# Fitting a nanobody to glycerol-3-phosphate cytidylyltransferase

How can a few loops grip a surface that mixes exposed aromatic rings, charged side chains and unpaired backbone groups? Covering the rings is favorable, but any polar group stripped of water along the way needs a new partner. This was the problem posed by the site on bacterial glycerol-3-phosphate cytidylyltransferase. All structures and binding outcomes here were computed, not measured.

Target sequence: MEKVITYGTFDLLHWGHIRLLERARALGDHLTVVLSTDEFNKLKGKEAFHNFEQRKYLLEAIKHVDVVIPETAWDQKITDIQSNEINIFVMGDDWEGQFDFLTPYCDVCYLERTKDISTTYIKEQLAQA

Starting nanobody: QVQLVESGGGLVQAGGSLRLSCTASGYKGIFALMAWYRQAPGKERELVAAIFFEGITNYADSVKGRFTISRDNTKNTVSLQMDSLKPEDTAVYYCNAKIEGFSSFSAEEFWGQGTQVTVSS

Modelled complex:
């Protein structure tokens, strides 16, 4: 079994998120999404439109997502990888190389993002409408 | 809007030291990653060092043991202490910062204008 993990806020889910989750899941046969809590997003200077439970509910409805667990701290990645027996850590290629410190613990993979789609862009377009 | 302002570049003799500093402004949240890149004439821009908010660092092999990256999270300042400088370190040094996007697959990236470092033999 090849277990995959990824991290994020996943606010206002759109087809670009679904495509990225599909591609992450396709690297293995089990996908864990570590979802930023509302409290952790505040520490990061972010405020999501949907609260944690709403974002979790939406993610759990996606067939590519096997499990959702909370992200509450900056430094939980190694513990998450070990506790969940993760084989592959995935982030977007905007982060290329930056998570290679995790390679002693699992494979690290960077995916090309779905171009021209982002929650930030959508929020900006809606504010202009 | 996010602005990154570098300082500390200059001319130094081989074996000497310089300290670069960069302050980021215009974002109320946390820069997840701050970094220094460099570009010598005719070469591609390359990562020199990066530091996450939580303190995890990455260094290019060519600078390990000579350069030290650090950050002050209260001031959004990243610094690069460059010791034992070599003529090969001559380049324009660019401050870089990333904030986390709303998914695992994206970051928003910002660049400074660069500061020249020249190491004479």
């Amino acid at each position: 079994m090849e277990k995959v993990i990824t991290y994020g806020t996943f606010d206002l889910l759109h087809w670009g998120h679904i495509r990225l989750l599909e591609r992450a899941r396709a690297l293995g046969d089990h996908l864990t999404v570590v979802l930023s809590t509302d409290e952790f997003n505040k520490l990061k200077g972010k405020e999501a439109f949907h609260n944690f439970e709403q974002r979790k509910y939406l993610l759990e409805a996606i067939k590519h997502v096997d499990v959702v667990i909370p992200e509450t701290a900056w430094d939980q990645k190694i513990t998450d990888i070990q506790s969940n027996e993760i084989n592959i850590f995935v982030m977007g290629d905007d982060w290329e190389g930056q998570f290679d410190f995790l390679t002693p613990y699992c494979d690290v993979c960077y995916l090309e993002r779905t171009k021209d789609i982002s929650t930030t862009y959508i929020k900006e377009q809606l504010a202009q409408a | 809007q996010v602005q990154l302002v570098e300082s500390g570049g200059g001319l130094v003799q081989a074996g000497g030291s310089l300290r670069l500093s960069c302050t980021a402004s215009g974002y109320k949240g946390i820069f997840a990653l701050m970094a220094w890149y460099r570009q010598a004439p005719g070469k591609e821009r390359e990562l020199v060092a990066a530091i996450f908010f939580e303190g995890i660092t990455n260094y290019a092999d060519s600078v390990k043991g000579r350069f030290t990256i650090s950050r002050d999270n209260t001031k959004n300042t990243v610094s690069l202490q460059m010791d034992s400088l070599k003529p090969e370190d001559t380049a324009v040094y660019y401050c870089n910062a990333k904030i986390e996007g709303f998914s695992s697959f994206s970051a928003e990236e910002f660049w400074g204008q660069g500061t020249q470092v020249t190491v004479s033999s």

Numbering runs sequentially along each chain and follows no antibody scheme. Initially, the binder's CDR1 lay against target K44, W74, W95 and Q98, while CDR2 covered target W74, Q98, F99 and F101. CDR3 stretched from target K46 and W95 toward F10 and L20. Each trial mutated the best design so far, called the parent, and was compared with it.

## Trial 1: A50→Q and S106→T

A50→Q in CDR2 and S106→T in CDR3 were predicted to stabilize the complex. Alanine had hardly reached target Q98, whereas the longer, polar glutamine hydrogen-bonded to its side chain and backbone. Binder K98 also engaged that residue. Threonine kept serine's backbone hydrogen bond to target W95 and added packing against R113. Either mutation could have helped, and both were carried forward.

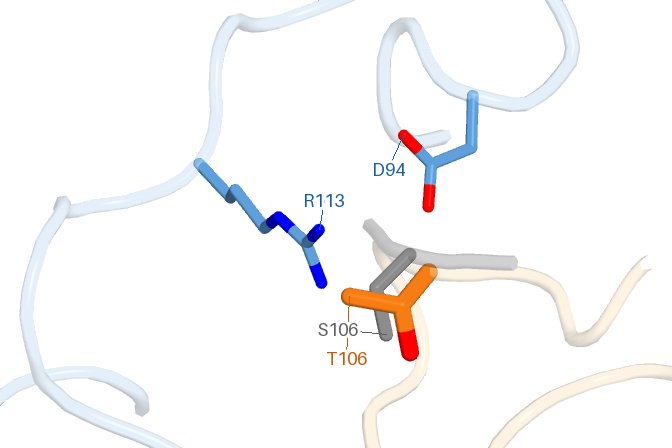
S106→T near target D94 and R113, with the old side chain gray, the new one orange and target residues blue. Throughout, dashed lines are the polar contacts of just the one model drawn; only those that persist from model to model count as bonds in the text.

## Trial 2: L33→H, E100→N, S104→Y and E108→D

With L33→H in CDR1 and E100→N, S104→Y and E108→D in CDR3, predicted binding was far weaker. In the parent, L33 had rested on target W95 and Q98, E100 had formed a salt bridge with target K44, and S104 had fitted against target G8 and F10. E108 had no lasting contact. The variant could not be placed reliably, so lost hydrophobic packing or crowding by tyrosine remained conjectures.

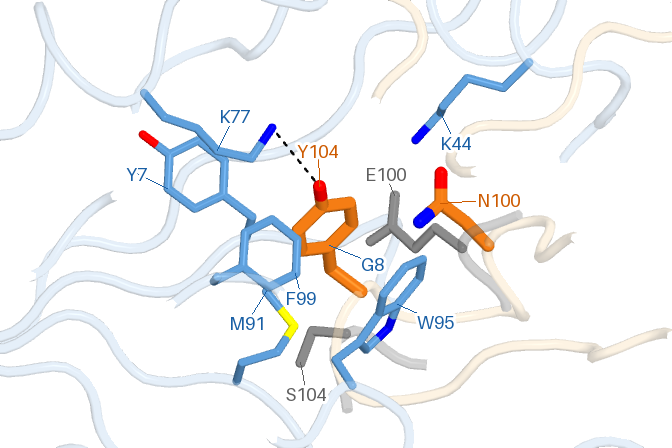
S104→Y and E100→N, with target residues including G8, K44 and W95.

## Trial 3: F52→L and A107→M

F52→L in CDR2 and A107→M in CDR3 came out far behind in the prediction. Phenylalanine had spanned target Q98, F99 and F101, but leucine reached only F101. Methionine lay against target D94 and W95 without alanine's backbone hydrogen bond to D94, and binder L33 and K98 lost their hold on W95. Thinner coverage of these aromatic rings probably outweighed new backbone hydrogen bonds elsewhere in CDR3.

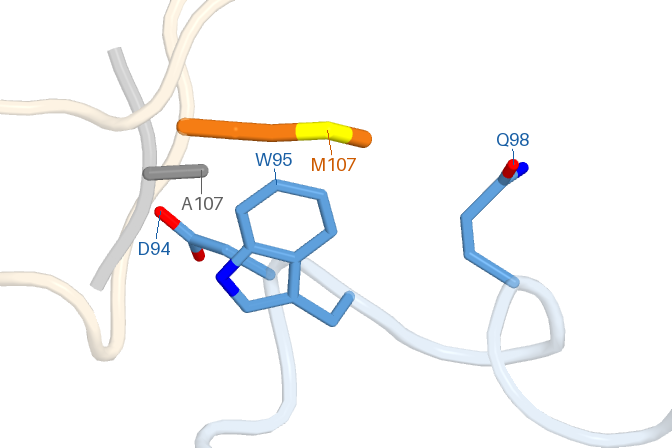
A107→M beside target D94, W95 and Q98.

## Trial 4: Q50→S, F53→W, I56→Y and T106→W

Q50→S, F53→W and I56→Y in CDR2, with T106→W in CDR3, underperformed in silico. Serine bonded to target Q98's side chain but not its backbone, and W53 stayed on target W74. Y56 additionally reached target I78, while W106 spread over target L20, G92, E112 and R113 but lost the hydrogen bond to W95. The binder shifted, breaking I30's backbone bond with target L43. The larger rings may have gained contact at the expense of overall fit.

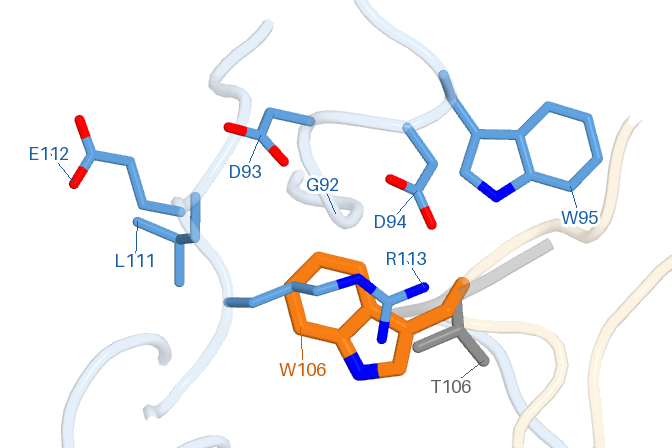
T106→W among target residues including G92, W95, E112 and R113.

## Trial 5: I99→P and F105→A

The CDR3 pair I99→P and F105→A was predicted to destabilize the complex greatly. I99 had only grazed the target, but F105 had nestled among target F10, L20, M91 and G92. No dependable binding geometry emerged. Alanine would leave that hydrophobic patch largely uncovered, though proline could also have distorted the loop.

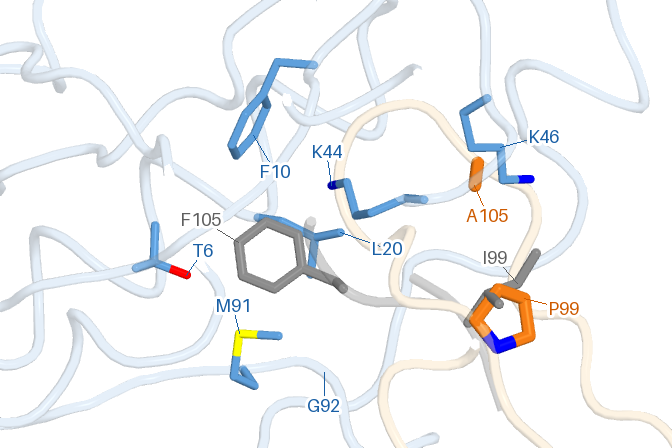
F105→A and I99→P laid onto the parent's pose, near target F10, L20, K44 and M91.

## Trial 6: E100→V and F105→G

Predicted binding was also far weaker with E100→V and F105→G, and the binder's position was again uncertain. Valine removed the charge that had paired with target K44, and glycine removed the ring beside target L20. Losing bulk at 105 was common to this trial and the previous one, making it a plausible but unisolated cause.

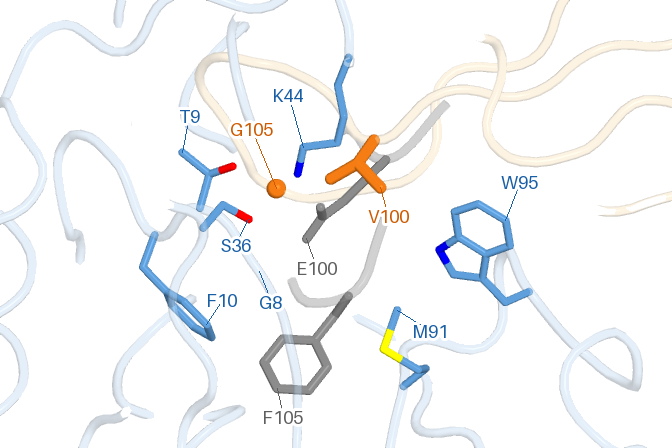
E100→V and F105→G laid onto the parent's pose, near target G8, F10, K44 and M91.

## Trial 7: F53→P and E100→P

F53→P in CDR2 and E100→P in CDR3 outperformed the parent in silico. The compact P53 still packed against target W74. P100 gave up the salt bridge to target K44, but escaped the like charge of target E71, and its backbone hydrogen-bonded to target K46. Nearby, binder S103 met target F10 and S104 bonded to target T6. The salt bridge was therefore dispensable here, and proline's rigidity may have favored a useful loop shape. This variant became the parent.

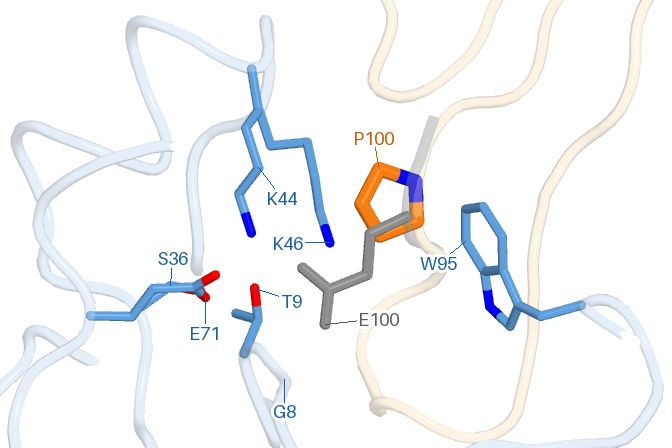
E100→P with target residues including K44, K46, E71 and W95.

## Trial 8: Q50→H and E54→L

The variant carrying Q50→H and E54→L in CDR2 was predicted to bind much more weakly. Histidine touched target Q98 but made none of glutamine's hydrogen bonds, while leucine lay against target W74 and D75 as glutamate had. Binder S104 also lost its bonds to target Y7's backbone. The missing polar partners offered the likeliest explanation.

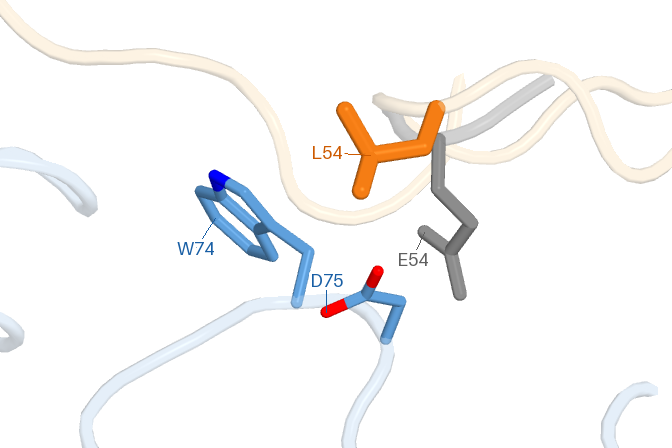
E54→L beside target W74 and D75.

## Trial 9: Y27→W, I99→S, F102→L and A107→P

Y27→W in CDR1, with I99→S, F102→L and A107→P in CDR3, came out ahead in the prediction. Tryptophan kept the hydrogen bond to target K44's backbone and added packing on K46, while position 99 remained peripheral. Leucine preserved contact with target T9 and K46, reached A48, and extended the backbone pairing from F10 to D11. P107 lay on target D94 and W95 but, lacking an amide hydrogen, lost the bond to D94.

Binder F105 and T106 made new contacts with target R113, while S104 released T6 and Y7. CDR3 seemed to have settled into a better fit, although no single mutation could be credited. All four were kept.

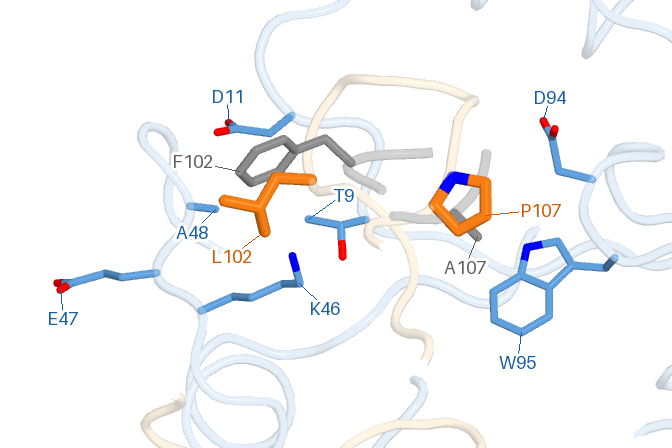
F102→L and A107→P with target residues including T9, D11, A48, D94 and W95.

## Trial 10: P53→I and E54→W

P53→I and E54→W in CDR2 underperformed by a wide margin in silico. Both positions still touched target W74, and tryptophan additionally reached target F101. However, binder I30 lost W74 and binder F105 lost target R113. As in trial 8, a hydrophobic replacement for E54 accompanied a steep decline, perhaps because this position suited a water-compatible side chain.

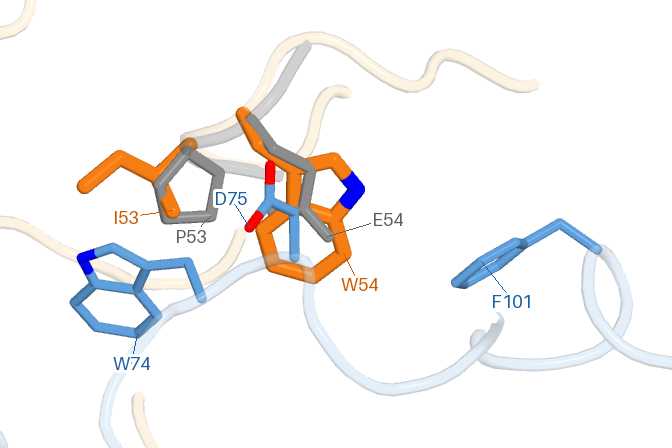
E54→W and P53→I near target W74, D75 and F101.

## Trial 11: I30→W and F31→W

I30→W and F31→W in CDR1 were predicted to destabilize the complex severely. I30 had paired its backbone with target L43 and packed against W74, which F31 only brushed. Adjacent tryptophans may have been too bulky, but the prediction gave no trustworthy arrangement to inspect.

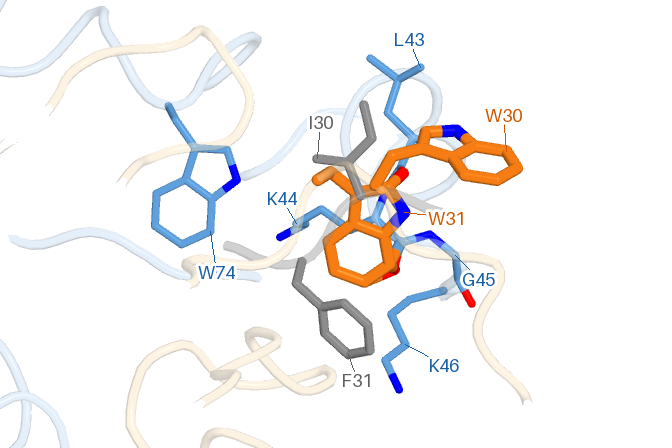
F31→W and I30→W near target L43, K44 and W74.

## Trial 12: W27→E and I30→W

W27→E together with I30→W fell far behind in the prediction, again without a reliable placement. Glutamate might have complemented target K44 and K46, but it removed the ring that had bonded to K44's backbone and lain on K46. The recurrence of I30→W suggested, without proving, that space near target L43 and W74 was limited.

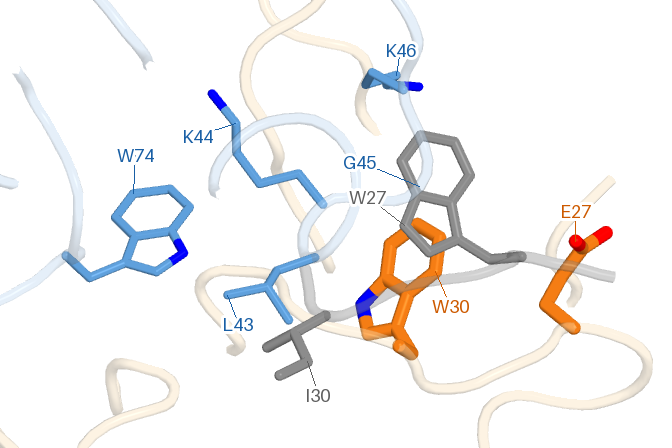
I30→W and W27→E near target L43, K44, K46 and W74.

## Trial 13: I56→W and F105→L

I56→W in CDR2 and F105→L in CDR3 left predicted binding essentially unchanged. Tryptophan kept contact with target F101 and added I78. F105 had by now moved against target H14, G16, H17, L20 and R113, and leucine retained all but H14, which bonded to binder S103's backbone instead. An aliphatic group thus seemed adequate at 105, unless the mutations offset each other. The parent was retained.

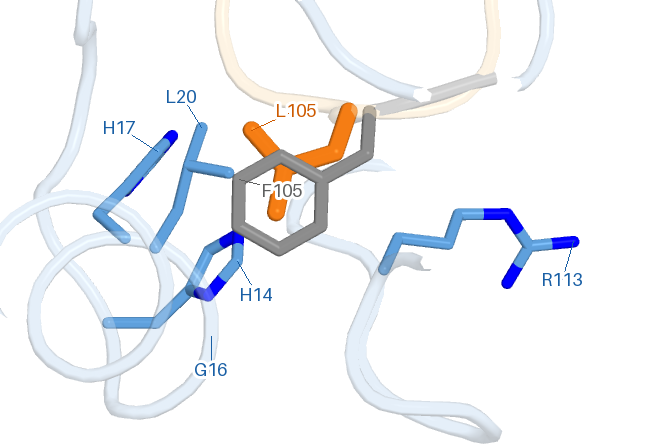
F105→L among target H14, G16, H17, L20 and R113.

## Trial 14: I56→V, P100→A, F105→H and T106→Q

Predicted binding was weaker with I56→V in CDR2 and P100→A, F105→H and T106→Q in CDR3. Valine still met target F101, but alanine lost the backbone bond to target K46, and the more polar histidine found no stable contact. Glutamine touched target R113 without threonine's hydrogen bond. Binder L102 also lost its pairing with target F10 and D11, suggesting a general loosening of CDR3.

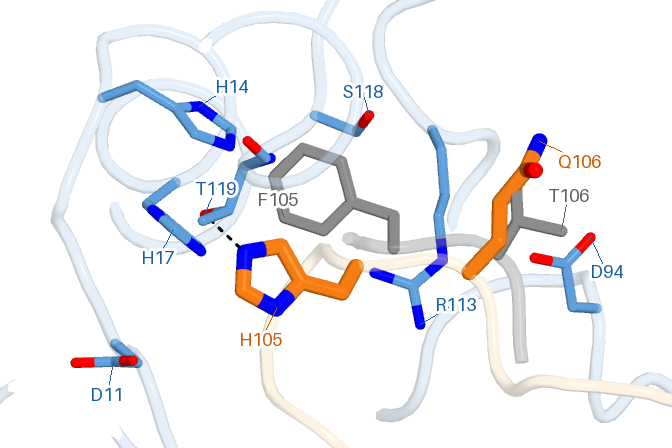
F105→H and T106→Q near target D11, H14, H17 and R113.

## Trial 15: L33→Q, P100→A, L102→V and F105→W

L33→Q in CDR1, with P100→A, L102→V and F105→W in CDR3, was predicted to bind far more weakly. Q33 hydrogen-bonded to target Q98 but left W95, and binder Q50 lost Q98 altogether. Alanine gave up the bond to target K46, and valine the backbone pairing with target F10 and D11. Tryptophan reached a different patch, including target T6, A24, V90 and L111. That extensive packing apparently could not repay the losses.

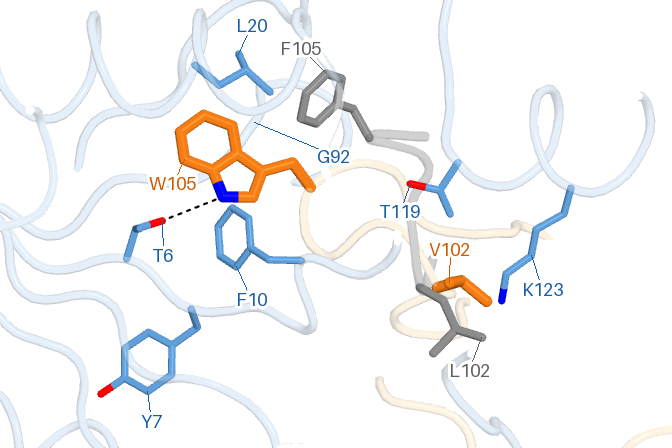
F105→W and L102→V with target residues including T6, F10, L20 and T119.

## Trial 16: W27→Y, G101→S, L102→G and F105→P

W27→Y in CDR1, with G101→S, L102→G and F105→P in CDR3, came out behind in the prediction. Tyrosine still bonded to target K44 but no longer covered K46, and position 101 stayed marginal. Glycine kept only the backbone pairing with target D11, and proline only the packing on target R113. The smaller side chains probably left too much surface uncovered.

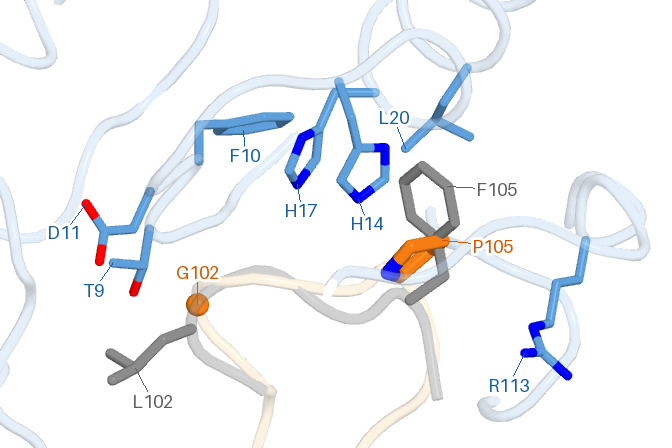
L102→G and F105→P near target T9, D11, H17, L20 and R113.

## Trial 17: K28→R and G29→S

K28→R and G29→S in CDR1 made predicted binding much weaker, with no credible placement of the binder. Both original residues had merely skimmed the target's K42–G45 stretch, so their contacts did not explain the result. Glycine may have allowed a backbone turn unfavorable for serine.

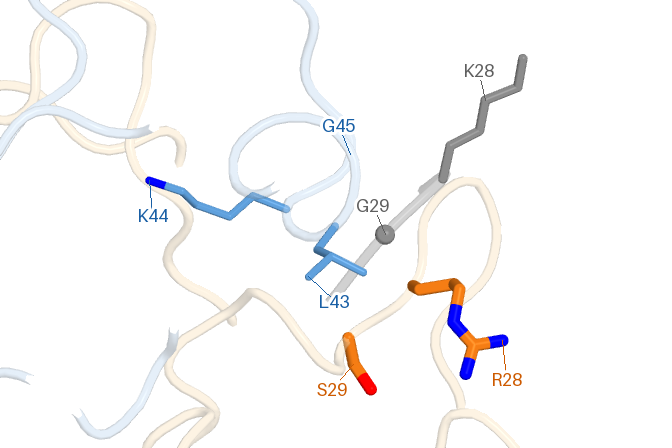
G29→S and K28→R laid onto the parent's pose, beside target L43, K44 and G45.

## Trial 18: S99→G and S103→N

The CDR3 mutations S99→G and S103→N underperformed in silico. Glycine lost serine's light contact with the target. S103 had hydrogen-bonded to target D11's backbone and, through its own backbone, to H17, whereas asparagine merely rested against H17. Binder P100 and L102 also lost their bonds to target K46 and D11, respectively. Added flexibility or a longer polar side chain may have unsettled the loop.

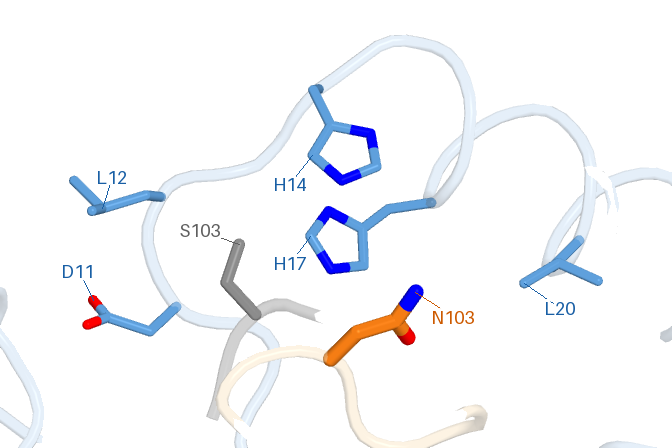
S103→N near target D11, H14 and H17.

## What this target wants from a binder

The best design came from trial 9 and was predicted, with a confidently modelled interface, to bind far more tightly than the starting nanobody. It carried Y27→W, A50→Q, F53→P, I99→S, E100→P, F102→L, S106→T and A107→P.

Final nanobody: QVQLVESGGGLVQAGGSLRLSCTASGWKGIFALMAWYRQAPGKERELVAQIFPEGITNYADSVKGRFTISRDNTKNTVSLQMDSLKPEDTAVYYCNAKSPGLSSFTPEEFWGQGTQVTVSS

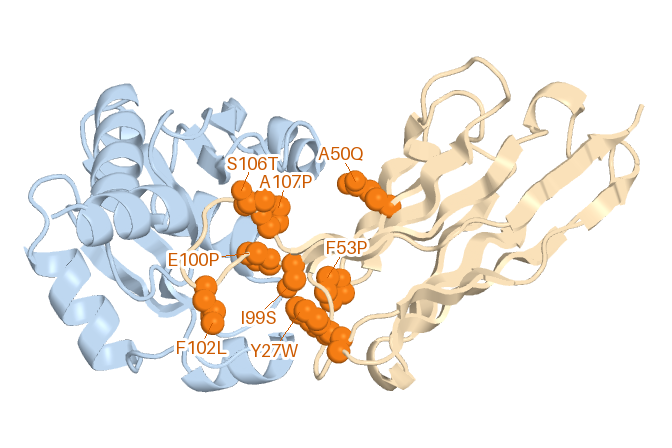
The final complex, with the target pale blue, the binder pale orange and side chains that differ from the start as orange spheres.

Because mutations came in groups, preferences at single positions remained inferences. The predictions favored hydrophobic cover for the target's rings: binder I30 and P53 on W74, L33 and P107 on W95, and F52 and I56 on F101. They also favored polar partners for target Q98, supplied by binder Q50 and K98, and a large ring at binder position 27 beside target K44 and K46.

In CDR3, the favored arrangement placed P100 by target K46, paired L102's backbone with target F10 and D11, and used small hydroxyl side chains at 103 and 106 to bond to target D11 and R113. Position 105 suited phenylalanine or leucine against target H17 and L20. Designs fared worse in the predictions when they had a very small, polar or oversized residue at 105, a polar residue at 33, tryptophan at 30, a hydrophobic residue at 54 or an altered K28–G29 segment. Added bulk was best avoided wherever it came at the cost of existing backbone hydrogen bonds.